The target is a putative transcriptional regulator from bacteria, possibly a single domain of it: MPIIVRLDVMLARRKVRSIELAQAIGISETNISLLKSGKVKAIRFSTLEAICRYLQCQPGDLLEYEPEEASSERPARSETVASG

The starting design is an antibody Fv, numbered sequentially along each chain: VH: QVQLKQSDAELVKPGASVKISCKASGYTFSSKKVHWVKQKPEQGLDWIGYINMENGETKYNEKFKDKVTLTADKSSSTASMHLNSLTSEDSAVYFCKRMNSGNTYWGQGTTLTVSS VL: DILMTQSHKFMSTSVGDRVSITCKASQDIKFLVAWYQQKPGRSPKVLIYSAKLRATGVPDRFTGSGSGTDFTLTISNVQSEDLTDYFCQQDYELPLTFGVGTKLELK

Every structure and every effect on binding described here comes from a computer prediction, not a laboratory test.

Step 1. How does a variant with H:M99R and L:L53P compare with the starting design? (H: and L: mark the binder's heavy and light chains; target residues have no prefix.)

Result: It is predicted to do far worse, and no reliable bound structure emerges. In the starting design, H:M99 in CDR-H3 only grazes Q56, while L:L53 in CDR-L2 rests against V16, Y54 and L55. Proline could disturb that hydrophobic contact, and arginine brings positive charge to an arginine-rich surface. Either could be responsible.

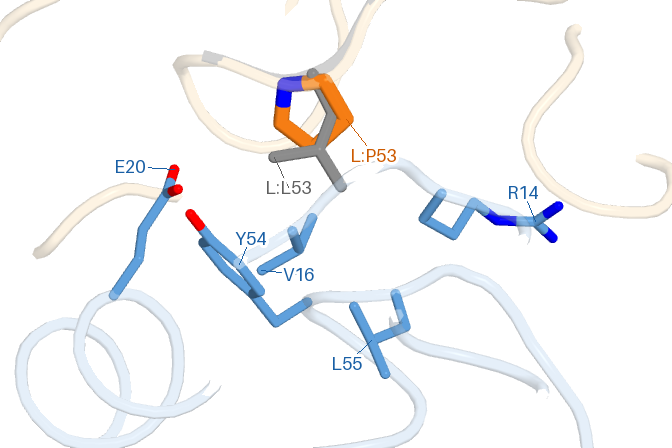
L:L53P, laid onto the earlier design's pose, near R14, V16, Y54 and L55, with the old side chain gray, the new one orange and target residues blue. Each close-up shows one of several predicted models, with close polar atoms joined by dashes; some don't hold up in repeat predictions, and the text doesn't count them.

Step 2. Do H:S101L and H:G102D make the association with the target less stable?

Result: Yes, much less stable in the prediction, which cannot place the binder with confidence. Both positions lie in CDR-H3, where H:S101 hydrogen-bonds to R14 and H:G102 brushes R14 and Q56. Leucine lacks the serine hydroxyl, and aspartate may crowd a spot that suits glycine.

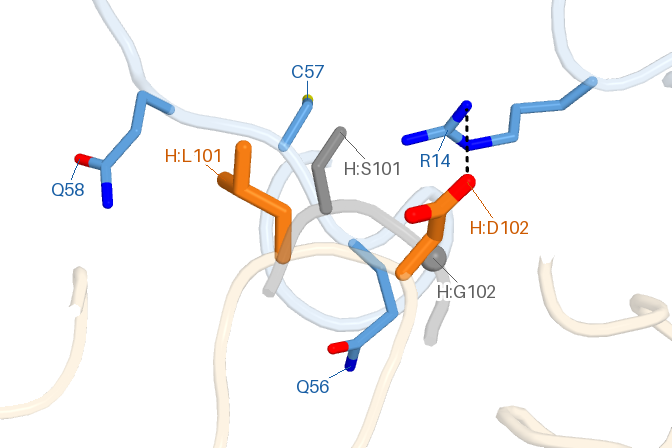
H:S101L and H:G102D with R14, Q56, C57 and Q58.

Step 3. Which way does affinity move with H:S101Q and L:Y49F?

Result: Upward, by prediction. H:S101 and the framework residue L:Y49 each give up a hydrogen bond to R14. The glutamine makes only faint contact with R14, Q56 and D61, and the phenylalanine keeps its ring against Q56. These contacts do not explain the gain, but both replacements carry forward.

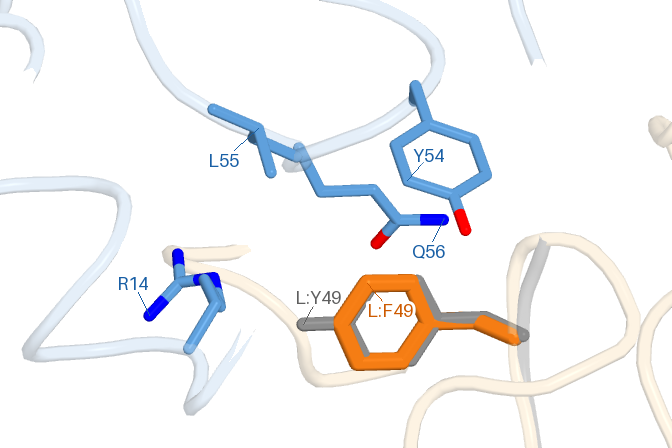
L:Y49F with R14, Y54, L55 and Q56.

Step 4. How does L:L53N fare against the best design so far?

Result: It probably underperforms. Asparagine stays against Y54 and adds a hydrogen bond to its backbone, but loses the leucine's contacts with V16 and L55. The residues are similar in size, which suggests that covering this hydrophobic patch is worth more than the new polar bond.

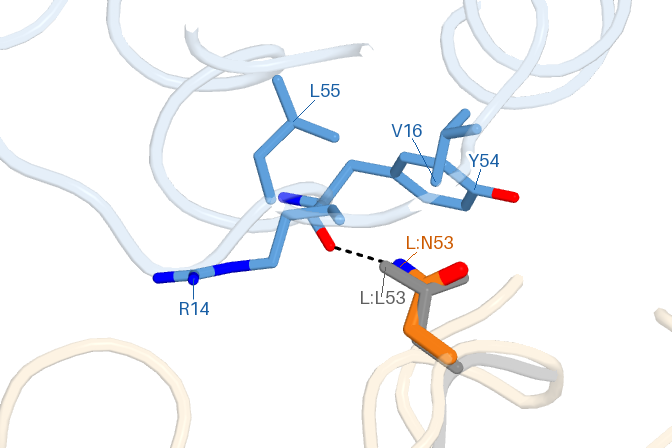
L:L53N with R14, V16, Y54 and L55.

Step 5. Do L:L32I and L:F49M loosen the complex?

Result: Yes, the computed association is less stable. Isoleucine in CDR-L1 still meets R53 and methionine still meets Q56, but their neighbors rearrange. L:L53 trades V16 and Y54 for R14 and Q56, and H:M99 loses the close contact it had developed with Q56. The ring at L:49 may help hold this arrangement, though L:L32I could also contribute.

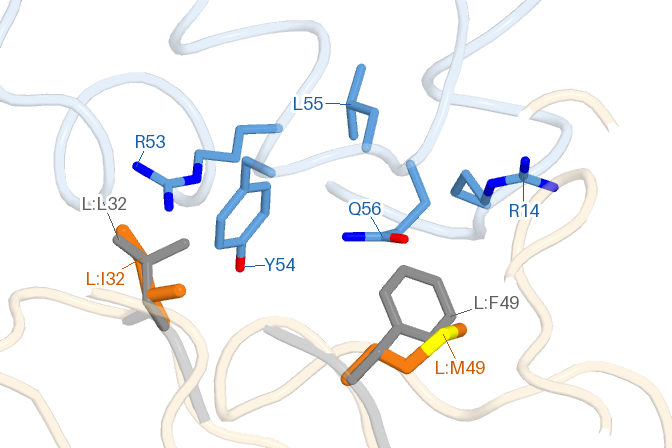
L:F49M and L:L32I with R14, R53, Y54, L55 and Q56.

Step 6. In which direction do H:M99K and L:F31L take affinity?

Result: Predicted affinity goes down. Lysine only skims Q56, where methionine sat snugly. In CDR-L1, leucine keeps A24 and Y54 but loses the phenylalanine's reach to I25 and R53. L:S50 also loses its hydrogen bond to the R53 backbone, while the backbone of L:Y92 gains one to R53. Thinner packing at either replaced position could explain the drop.

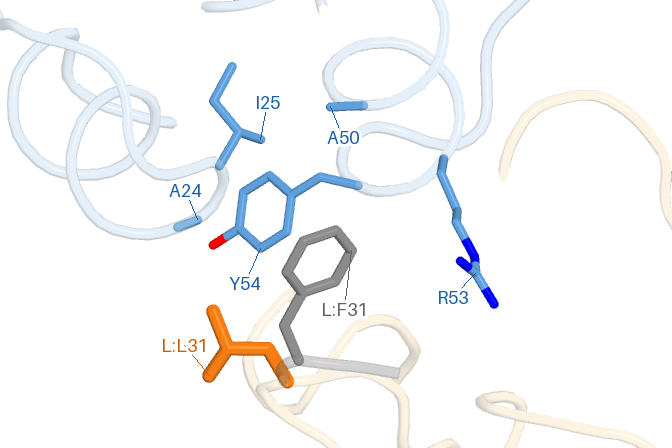
L:F31L with A24, I25, A50, R53 and Y54.

Step 7. How do H:G102S and L:F49L measure up to the best design so far?

Result: The variant is expected to fall far short, with no convincing binding arrangement. In the best design so far, H:G102 makes a backbone-to-backbone hydrogen bond with Q56, and L:F49 leans on that same loop residue. Both replacements therefore disturb the binder's hold on Q56, one by adding a side chain and the other by removing a ring.

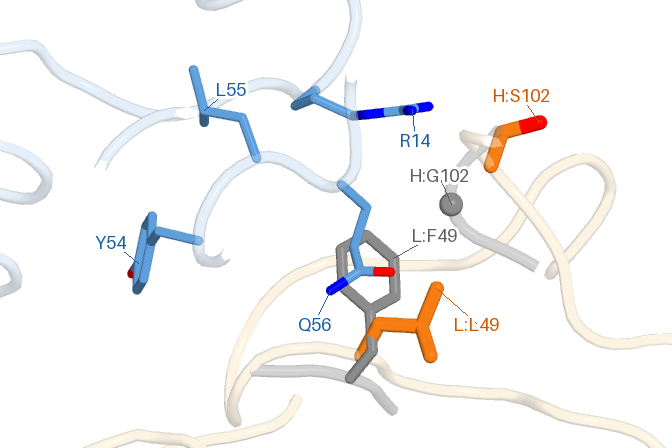
L:F49L and H:G102S with R14, Y54, L55 and Q56.

Step 8. Is the association less stable with L:S50P and L:L53M?

Result: Yes, far less stable by prediction, and the binder's placement becomes uncertain. L:S50 in CDR-L2 nestles against Y54 and hydrogen-bonds to the backbone of R53 and Y54. Proline cannot donate a hydrogen bond and may reshape the loop. Methionine keeps L:53 hydrophobic, but its own effect cannot be separated out.

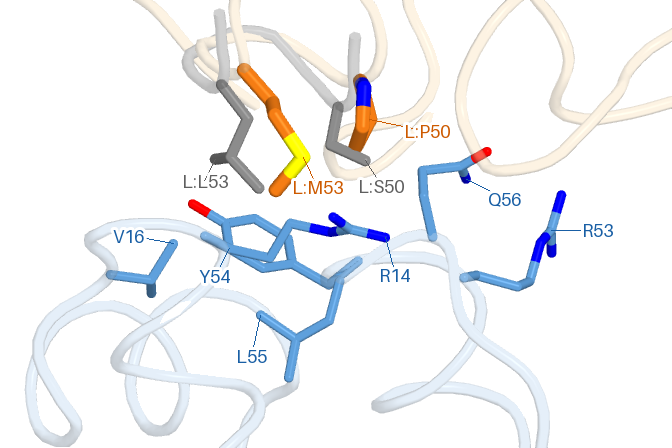
L:L53M and L:S50P with R14, V16, R53, Y54, L55 and Q56.

Step 9. Where does affinity go with L:F31Y and L:S50P?

Result: Sharply downward in the prediction, again without a dependable structure. Tyrosine merely adds a hydroxyl to the ring that lies against A24, I25, R53 and Y54. Proline at L:50 is common to this step and the previous one, making it the likelier cause.

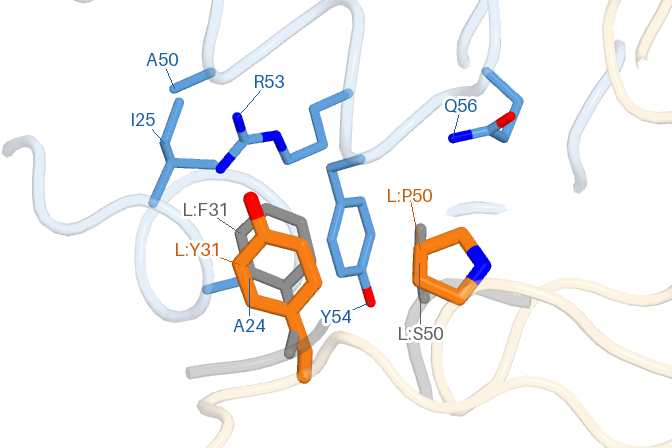
L:F31Y and L:S50P with A24, I25, A50, R53, Y54 and Q56.

Step 10. How does L:L53E compare with the best design so far?

Result: It is predicted to perform far worse, and no trustworthy complex forms. Glutamate would put a charge where leucine covers V16, Y54 and L55. Stripping water from a carboxylate is costly, and nearby R14 apparently does not compensate. As with asparagine, a polar side chain seems ill suited to this patch.

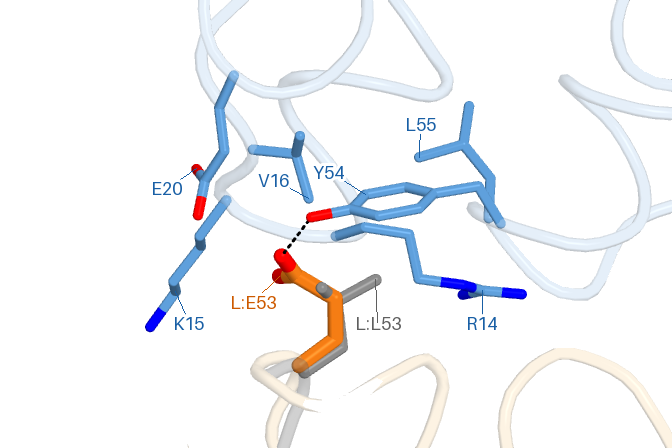
L:L53E with R14, K15, V16, E20, Y54 and L55.

Step 11. Do L:S50K and L:D91F destabilize the association?

Result: Yes, severely, according to a prediction that settles on no clear binding mode. A long lysine may not fit where L:S50 approaches the target backbone at R53 and Y54. L:D91 in CDR-L3 hydrogen-bonds to R53 through its own backbone, which a bulky phenylalanine could displace. The pair does not reveal which matters more.

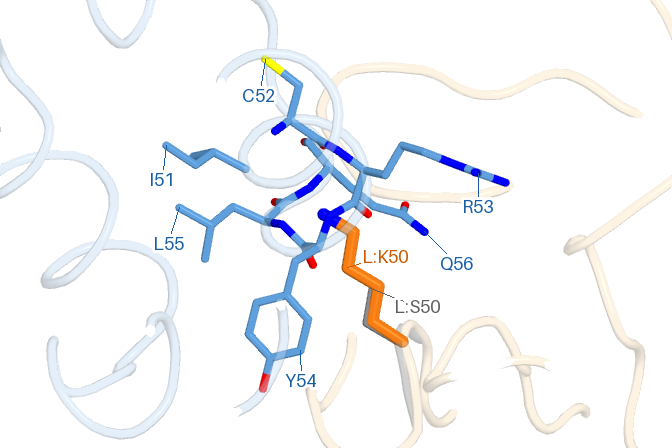
L:S50K, laid onto the earlier design's pose, with C52, R53, Y54, L55 and Q56.

Step 12. Which way do H:Q101D and L:L32Q shift affinity?

Result: Predicted affinity stays about where it was. Aspartate forms a salt bridge with R14, and glutamine takes over the leucine's contact with R53. However, L:F31 slips off I25 and the L:D91 backbone loses its hydrogen bond to R53. Gains and losses may cancel, and neither replacement is kept.

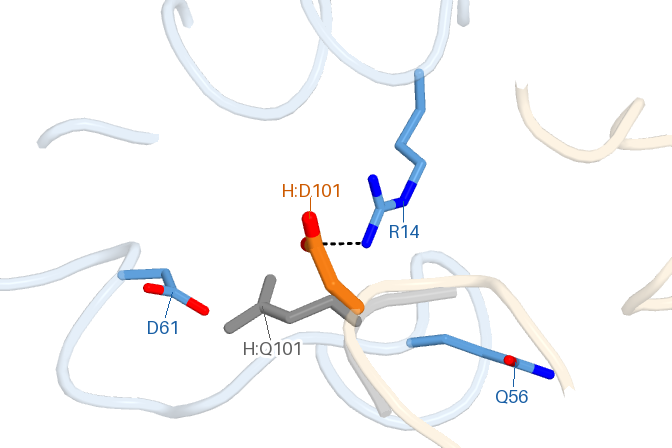
H:Q101D with R14, Q56 and D61.

Step 13. How does L:F49L on its own stand against the best design so far?

Result: It probably does worse. Leucine still touches Q56, and L:S50 gains a hydrogen bond to that residue. But the rearrangement of step 5 returns: L:L53 leaves V16 and Y54 for R14 and Q56, and H:M99 comes away from Q56. This supports the idea that an aromatic ring at L:49 keeps its neighbors seated. The drop is smaller than in step 7, suggesting that H:G102S added to the damage there.

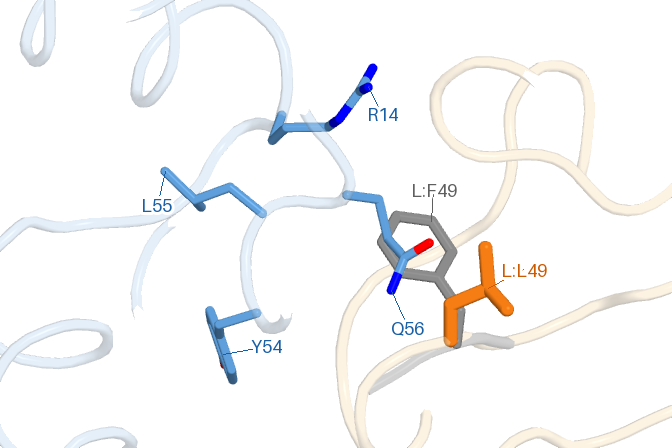
L:F49L with R14, Y54, L55 and Q56.

Step 14. Do H:S30D and L:Y92K make the complex less stable?

Result: No, the modelled association becomes more stable. In CDR-H1, a backbone hydrogen bond from H:S30 to Q58 gives way to aspartate resting against Q58, close to the like-charged D61. In CDR-L3, lysine only brushes R53, as tyrosine did. The contacts offer no clear reason for the improvement, and both replacements carry forward.

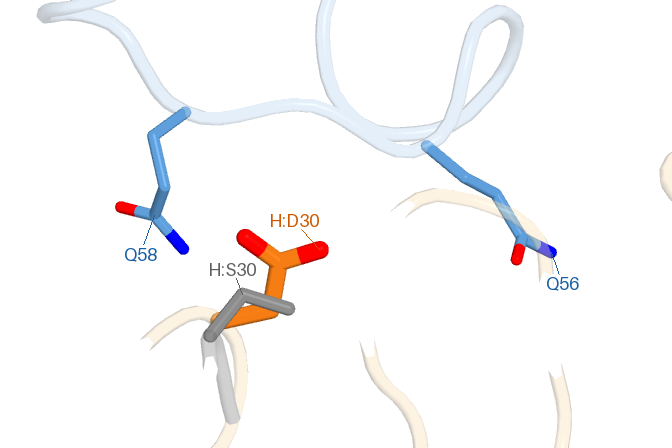
H:S30D with Q56 and Q58.

Step 15. What happens to affinity with L:F31Y alone?

Result: The prediction shows little movement. Tyrosine keeps the contacts with A24 and Y54 and lets go of R53. The added hydroxyl seems tolerated, which points further to L:S50P as the trouble in step 9. Phenylalanine stays.

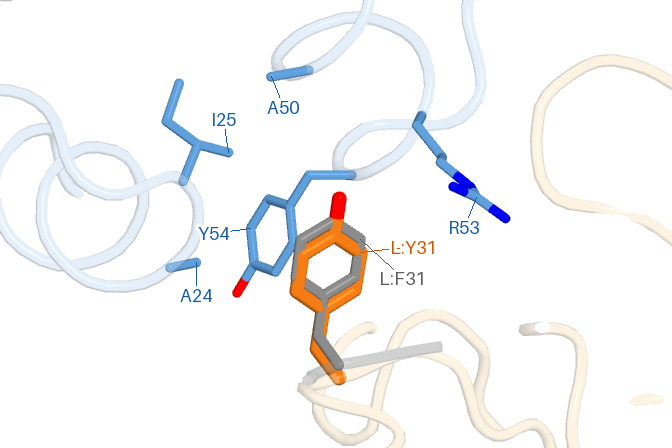
L:F31Y with A24, I25, A50, R53 and Y54.

Step 16. How does L:K92S compare with the best design so far?

Result: It probably matches it. Serine, like lysine, sits at the edge of the interface in faint contact with R53. The gain in step 14 is thus unlikely to depend on lysine's charge, and may come from H:S30D or from removing the tyrosine. Lysine is retained.

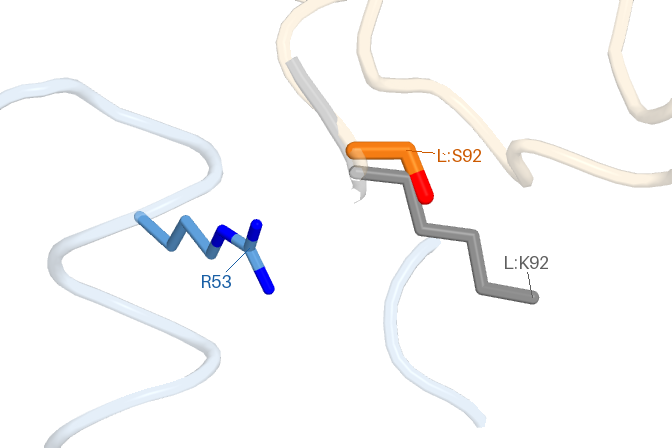
L:K92S with R53.

Step 17. Does L:L53I weaken the association?

Result: No, it is predicted to become more stable. Isoleucine preserves the contacts with V16, Y54 and L55 and also reaches R14. It is about as hydrophobic as leucine but branches closer to the backbone, a shape that appears to fit this patch better. The replacement carries forward.

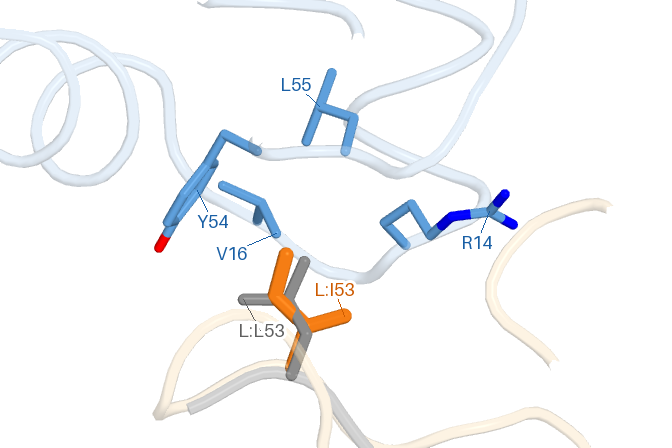
L:L53I with R14, V16, Y54 and L55.

Step 18. Which way does affinity move with L:F31Y now that L:I53 is in place?

Result: Computed affinity again stays put. Both rings lie against A24 and Y54, and the hydroxyl adds no evident interaction. Phenylalanine remains.

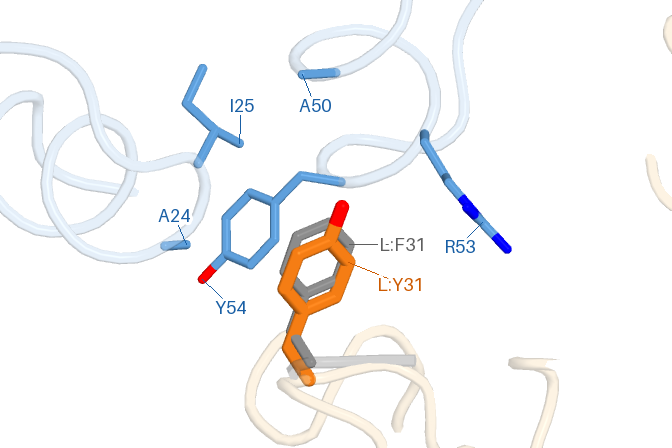
L:F31Y with A24, I25, A50, R53 and Y54.

The best design overall comes from step 17 and carries H:S30D, H:S101Q, L:Y49F, L:L53I and L:Y92K. It is predicted to bind far better than the starting design, with moderate confidence in the modelled interface.

Its sequence is: VH: QVQLKQSDAELVKPGASVKISCKASGYTFDSKKVHWVKQKPEQGLDWIGYINMENGETKYNEKFKDKVTLTADKSSSTASMHLNSLTSEDSAVYFCKRMNQGNTYWGQGTTLTVSS VL: DILMTQSHKFMSTSVGDRVSITCKASQDIKFLVAWYQQKPGRSPKVLIFSAKIRATGVPDRFTGSGSGTDFTLTISNVQSEDLTDYFCQQDKELPLTFGVGTKLELK

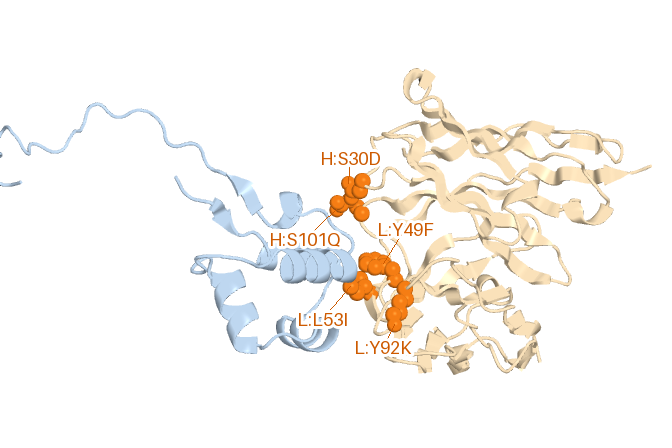
The whole final complex, with the target pale blue, the binder pale orange and side chains that differ from the start shown as orange spheres.

So what does this target want from a binder? The predictions favor close coverage of R53 through Q56 and the neighboring R14 and V16, largely by the light chain. L:53 does best with a branched hydrophobic side chain, isoleucine ahead of leucine, over V16, Y54 and L55. L:49 favors an aromatic ring against R14 and Q56. L:31 accepts either phenylalanine or tyrosine against A24 and Y54.

The predictions also favor keeping small residues where the binder meets the target's backbone: serine at L:50 beside Y54 and glycine at H:102 beside Q56, although both were only replaced in pairs. Around them, the best design has H:M99 against Q56, H:D30 against Q58, and L:L32 and the L:D91 backbone against R53. H:Q101 ends up hydrogen-bonded to D61 and, through its backbone, to R14. L:92 takes lysine or serine about equally well.

The predictions argue against polar or charged residues at L:53, aliphatic replacements for the ring at L:49 and, less directly, proline in CDR-L2. A new hydrogen bond or salt bridge is no guarantee of progress here: variants that gained one while losing hydrophobic contacts were predicted to bind no better, and often worse.